Q: How does a nanobody grip a surface where exposed leucines lie among acidic side chains, an arginine and a glutamine? It has to cover the greasy parts while giving the polar groups partners in place of water. The target is the sulfur relay protein TusB/DsrH from Simiduia.

Target sequence: MNALHLLNRTREHPAFSQCLRTAPGNTLLLLADAVYELQDANSPLWRLAGTRLLALEPDILARGVAPANAVESLSYDDFVLLTTQHRPIVSWY

Starting nanobody: DVQLQASGGGSVQAGGSLRLSCVASQNIDSFDFIGWYRQVPGSQRERVALILRYGTNYAGSVEGRFTISRDNAKNSIYLQMNNLKPEDSAVYYCRALGRKTYWGQGTQVTVSS

Folding the sequences together gives this model.
């Protein structure tokens, strides 16, 4: 039962680096402005060992983000279901 | 890559029953959820019934008539559909969320009045 980490900040915010220190081995879901990190092929998000990296599809579409690498995106419905399946849930904002 | 193989669709009269099967290429417990969606032409796929790590989920329109179950030894899930109505006619899809989302091929269910 892996933790679910919710990240809504880009690398310029302290929450970003704090999240990346604890996310390995768990699931990381990018929300809101954090999805902009996906445009950068050099983002540290692509190098997290053992991490399932996911992104919220509505947030990608709303921002016109074109991910630099393959990433699985979730609908709002999927996100709600995912939150019922993980403990703990940790928000990084 | 995960494979999902659905079967068991067919034609029945209203009030009848059908049982759908879906075989996964990996353990059911490895998914965040696995279950059934359905789609009529011109509409989006809608959730019907899911097995979650903690419980099950049913769409309101099928609750009390449909039952989802699992057989871990066979990596399989089943949808028992009772008291079928014409509005249950759709293509039914097995779906799982694991490392990514996986969809099986559709199986047609047709309920005649």
């Amino acid at each position: 039962m892996n933790a679910l980490h919710l990240l809504n900040r880009t690398r310029e915010h302290p929450a970003f680096s704090q999240c990346l220190r604890t996310a390995p081995g768990n699931t990381l879901l990018l929300l809101a402005d954090a999805v902009y990190e996906l445009q950068d092929a050099n983002s540290p998000l692509w190098r997290l060992a053992g991490t399932r990296l996911l992104a919220l599809e509505p947030d990608i579409l709303a921002r016109g983000v074109a991910p630099a690498n393959a990433v699985e995106s979730l609908s709002y419905d999927d996100f709600v279901l995912l939150t019922t399946q993980h403990r703990p849930i940790v928000s990084w904002y | 890559d995960v494979q999902l193989q659905a079967s068991g669709g067919g034609s029945v009269q209203a009030g009848g029953s059908l049982r759908l099967s879906c075989v996964a290429s990996q353990n059911i417990d490895s998914f965040d959820f696995i279950g059934w969606y359905r789609q009529v032409p011109g509409s989006q796929r809608e959730r019907v019934a899911l097995i979650l790590r903690y419980g099950t989920n049913y769409a309101g329109s099928v609750e009390g008539r449909f039952t989802i179950s699992r057989d871990n030894a066979k990596n399989s899930i089943y949808l028992q559909m009772n008291n079928l109505k014409p509005e249950d006619s759709a293509v039914y899809y097995c779906r799982a969320l694991g490392r990514k989302t996986y969809w099986g091929q559709g199986t047609q269910v047709t309920v005649s009045s």

A: These binding outcomes and the structures behind them are predictions, unsupported by any affinity measurement. Numbering runs sequentially along each chain, with no antibody scheme.

At the start, binder R47 and R95 form salt bridges with target D77 and D78, and binder D32 pairs with target R52. Binder F33 and L50 cover L81 on a target helix, CDR2 meets target Q85, and CDR3 runs past target R52, E72 and L74.

Q: What does R99→W do in the binder's CDR3?

A: The predicted effect is positive, and this becomes the current lead. The arginine only grazes target T51, R52 and L54, whereas tryptophan rests against T51 and R52. A broad ring probably covers this patch better, and removing a positive charge near target R52 may also help.

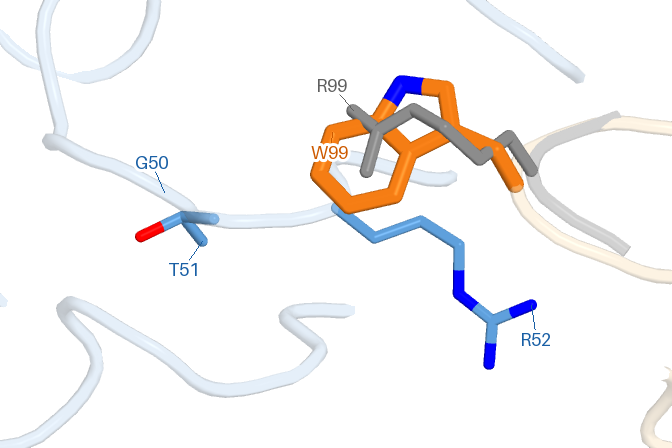
R99→W beside target G50, T51 and R52, with the old side chain gray, the new one orange and target residues blue. Here and below, any dashes link polar atoms that lie close in one sampled model; only those that persist from model to model count as bonds in the text.

Q: And R95→T, in the same loop?

A: It comes out far behind in the prediction. Binder R95 makes a salt bridge with target D78, and with threonine the complex cannot be placed reliably. A short, neutral side chain presumably cannot stand in for that charge pair.

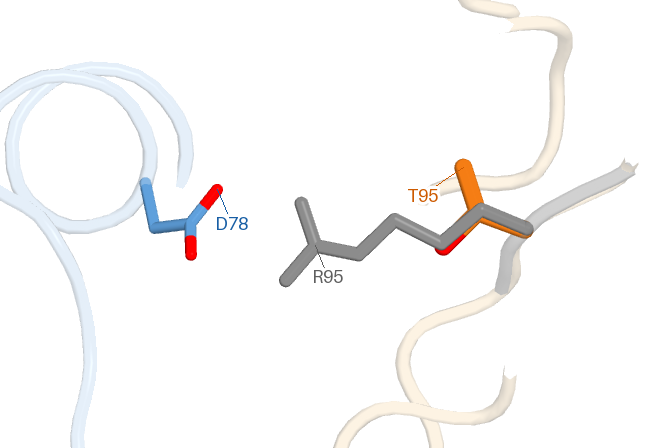
R95→T near target D78, with the variant overlaid on the earlier design's pose.

Q: How about L52→M/R53→Y in CDR2?

A: The pair comes out ahead in the prediction and is kept. Methionine lies against target Q85, as leucine does. Tyrosine preserves the backbone hydrogen bond to Q85 and adds packing against target M1, which binder D32 now touches too. Better coverage of M1 is a plausible reason, though this step cannot separate the two substitutions.

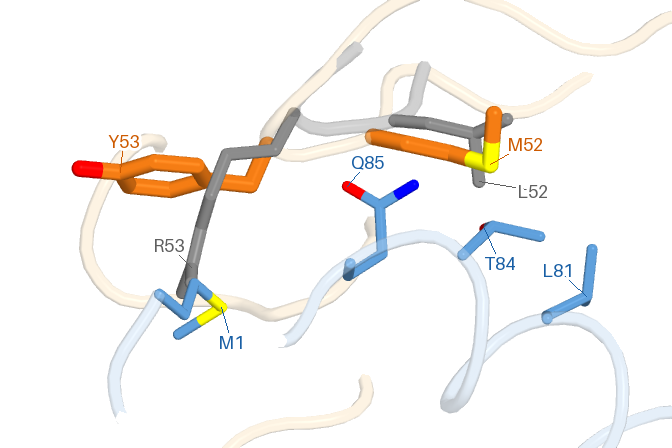
L52→M/R53→Y with target M1, L81, T84 and Q85.

Q: What follows from Y54→H/T101→D, in CDR2 and CDR3?

A: The predicted effect is strongly negative. Histidine retains the tyrosine's contacts with target Q85. Aspartate keeps the backbone hydrogen bond to target E72, but loses threonine's additional hydrogen bond there and brings a negative charge near target D78. Binder D32 also leaves target M1. Repulsion is a likely contributor, although the histidine may share the cost.

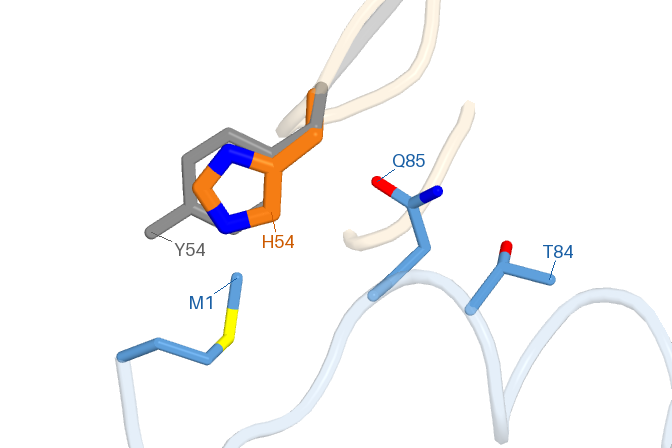
Y54→H with target M1, T84 and Q85.

Q: Where does F33→W/K100→R, in CDR1 and CDR3, leave the design?

A: Ahead in the prediction, so both join the current lead. Phenylalanine contacts only target L81, while tryptophan spans D78, L81 and L82. Arginine leans on target E72 just as lysine does. The larger ring seems to suit this helix face, but either substitution could contribute.

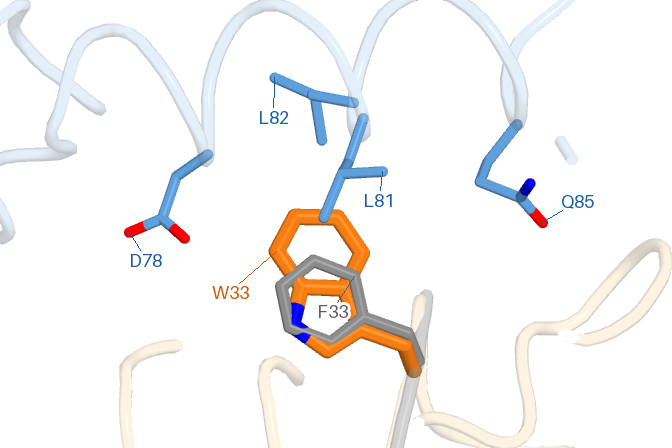
F33→W with target D78, L81, L82 and Q85.

Q: What happens with Y53→N/R100→H?

A: This step comes out far behind in the prediction. Asparagine holds the backbone hydrogen bond to target Q85 but gives up the ring's contact with target M1. Binder D32 also loses M1, and binder Y54 loses a hydrogen bond to its backbone. Histidine still touches target E72. The contacts suggest that the cluster around M1 comes apart, though replacing arginine's charge may matter too.

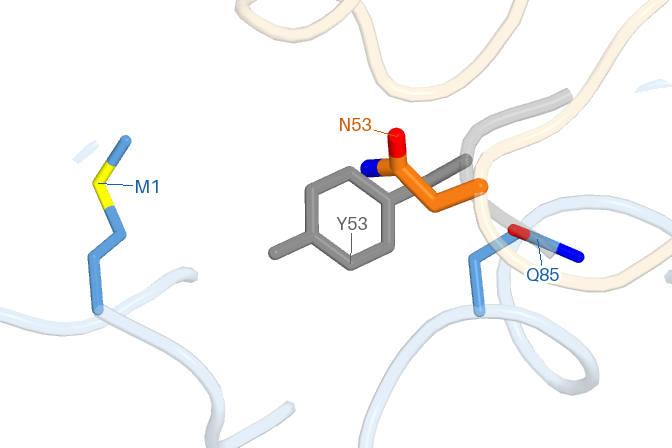
Y53→N with target M1 and Q85.

Q: How does R95→H fare?

A: Its predicted effect is negative. Histidine finds no lasting target contact, so the salt bridge from this position to D78 disappears. The surroundings adjust: binder R47 switches from target D77 to D78, binder Y37 hydrogen-bonds to D78, and binder N57 meets target L81. Binder Y54 loses its bond to target M1. The new contacts apparently do not make up for the losses.

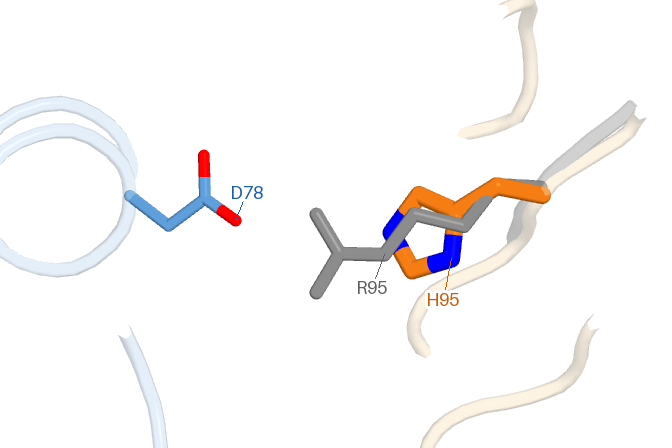
R95→H beside target D78.

Q: Suppose two positions return to their starting residues, with M52→L/R100→K?

A: That comes out behind in the prediction, so M52 and R100 stay. Old and new residues have the same target partners, Q85 and E72 respectively, and the contacts do not explain the difference.

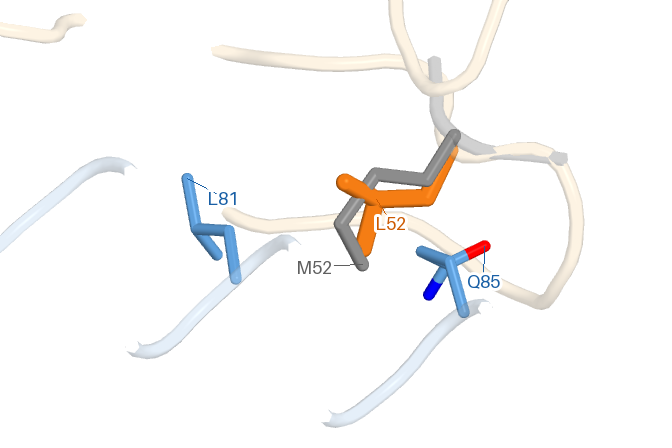
M52→L with target L81 and Q85.

Q: What about W33→I/R100→Q?

A: A large negative effect is predicted. In the current lead, tryptophan covers target D78, L81 and L82, and arginine meets target E72. The variant has no dependable binding arrangement from which to read contacts. Less helix coverage, loss of a positive charge beside E72, or both could be responsible.

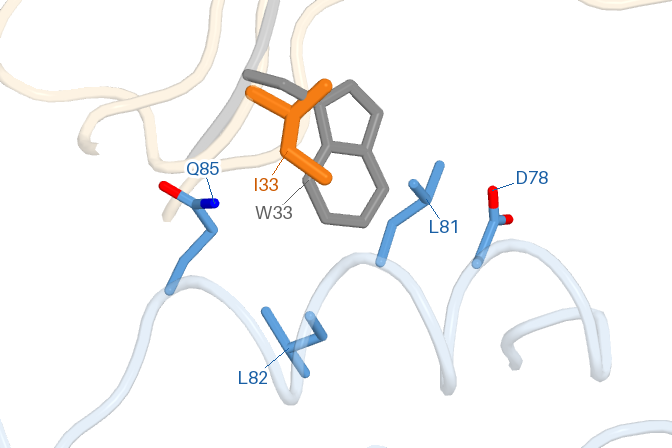
W33→I with target D78, L81, L82 and Q85.

Q: And D32→G/Y53→T, across CDR1 and CDR2?

A: In the prediction, it comes out far behind. Binder D32 normally pairs with target R52, hydrogen-bonds to H86 and touches M1, while binder Y53 engages target M1 and Q85. The variant's placement is uncertain. Glycine removes the carboxylate and threonine removes the ring, which plausibly strips support from both loops.

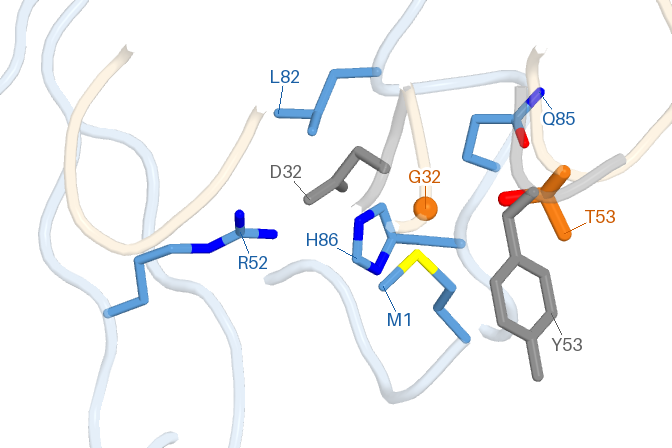
D32→G/Y53→T superimposed on the earlier design's pose, with target M1, R52, L82, Q85 and H86.

Q: What does D32→S/T101→S give?

A: The predicted effect is strongly negative. Binder S32 hydrogen-bonds to target R52, but the salt bridge and the contacts with M1 and H86 are gone, as is binder Y54's bond to M1. Binder S101 still touches target E72 and keeps the backbone hydrogen bond, while losing the other one. A neutral hydroxyl looks a poor replacement for aspartate, though the cost cannot be assigned to one position.

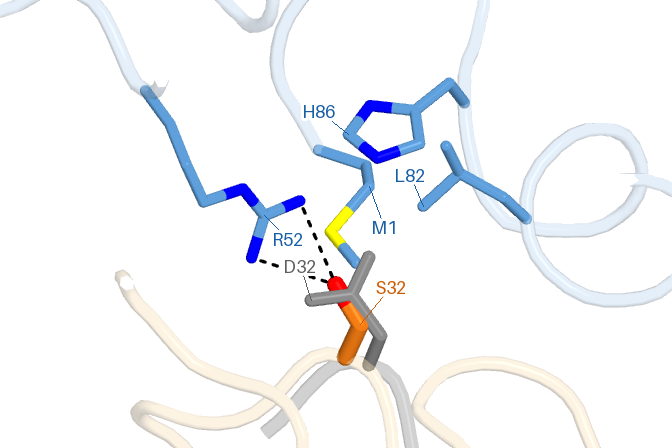
D32→S with target M1, R52, L82 and H86.

Q: How does W99→L compare with the current lead?

A: Leucine comes out behind in the prediction. Tryptophan now lies across target G50, T51 and R52, whereas leucine reaches only R52. This suggests that the breadth of the ring matters beyond its being hydrophobic.

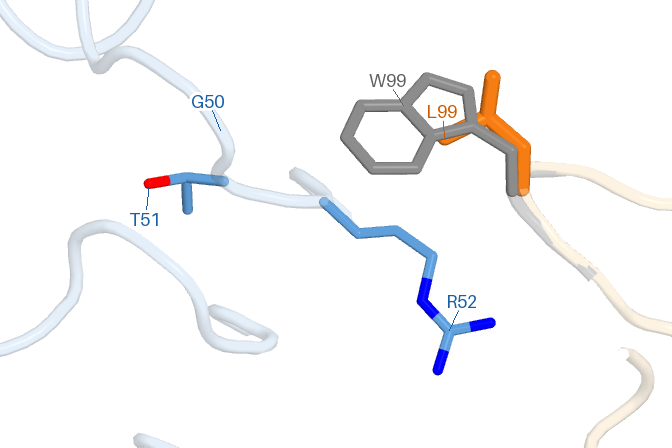
W99→L with target G50, T51 and R52.

Q: What is the result of W33→F/W99→D?

A: The predicted effect is negative, and large. Phenylalanine keeps target L81 but loses D78 and L82, although binder D32 picks up L82. Aspartate hardly reaches target R52 and forms no salt bridge despite the opposite charge. Shrinking both packing surfaces at once probably accounts for the drop.

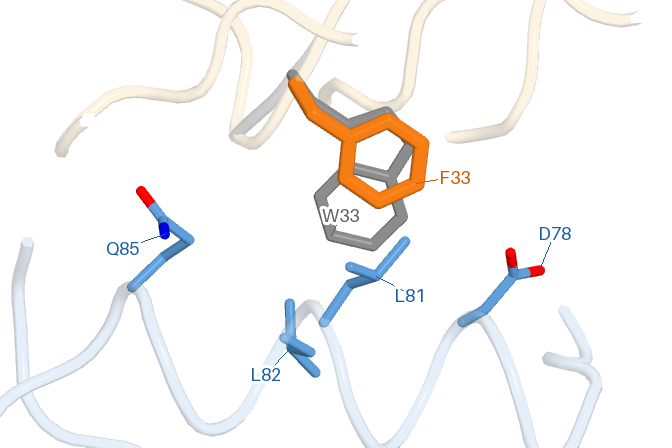
W33→F with target D78, L81, L82 and Q85.

Q: And W99→Y/R100→K?

A: This pair comes out behind in the prediction. Tyrosine contacts target R52 but misses G50 and T51, while lysine maintains the contact with target E72. The narrower footprint resembles leucine's and fits a preference for tryptophan's fused rings, though lysine may play a part.

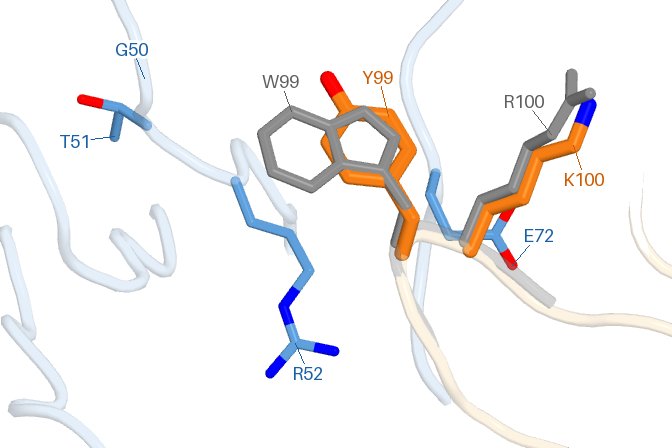
W99→Y/R100→K with target G50, T51, R52 and E72.

Q: What does F31→Y do in CDR1?

A: It has a negative predicted effect. Either ring merely brushes target M1, and elsewhere binder R100 loses its contact with target E72. The local contacts offer no clear explanation.

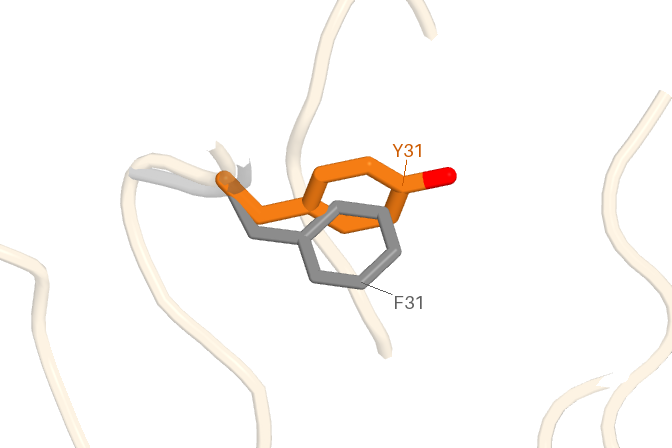
F31→Y, with no target residue close enough to be drawn.

Q: How about D32→E?

A: Glutamate comes out far behind in the prediction. It preserves the salt bridge to target R52, the hydrogen bond to H86 and the contact with M1, and even adds packing against H86. However, binder Y54 loses its bond to the target M1 backbone, and binder R100 leaves target E72. The extra methylene may shift how the nanobody sits, preserving local chemistry at the expense of contacts elsewhere.

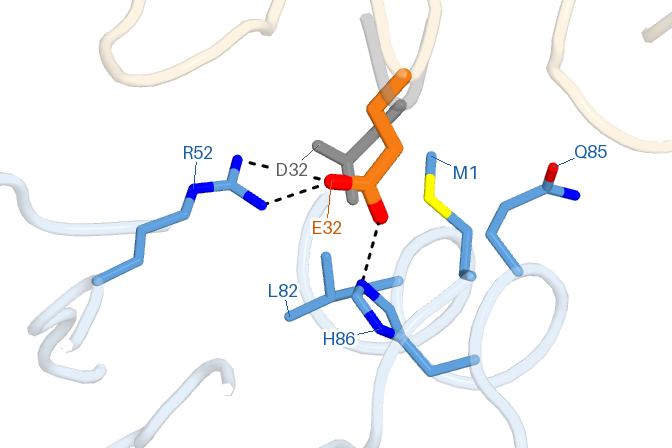
D32→E with target M1, R52, L82, Q85 and H86.

Q: Which design is best overall?

A: The one carrying F33→W/L52→M/R53→Y/R99→W/K100→R. It comes out far ahead of the start in the prediction, with a confidently modelled interface.

Final sequence: DVQLQASGGGSVQAGGSLRLSCVASQNIDSFDWIGWYRQVPGSQRERVALIMYYGTNYAGSVEGRFTISRDNAKNSIYLQMNNLKPEDSAVYYCRALGWRTYWGQGTQVTVSS

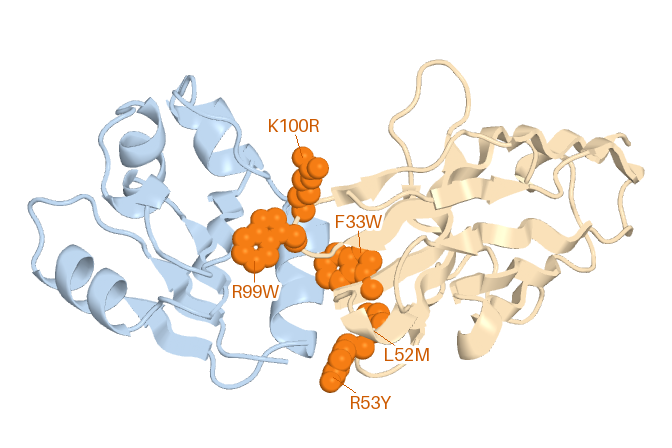
The whole final complex, with the target pale blue, the binder pale orange and side chains that differ from the start as orange spheres.

Q: What does this target want from a binder?

A: The predictions favor well-placed charge pairs alongside broad aromatic rings. Binder R95 meets target D78, and binder D32 meets target R52 and H86, where length seems to count as well as charge. Tryptophan at binder position 99 covers target G50 through R52, a benefit seen in isolation.

Binder W33 on the helix leucines, Y53 on target M1, M52 on target Q85 and R100 on target E72 are also favored, though only on the evidence of paired substitutions. Binder Y54 and T101 supply hydrogen bonds, while binder R47, L97 and G98 complete the interface without being varied.

The predictions discourage replacing binder R95 with shorter residues, lengthening or neutralizing D32, shrinking the aromatic contacts, and probably placing an acid near target D78. Even adding a hydroxyl to binder F31, at the rim, is disfavored, so a conservative substitution cannot be assumed harmless.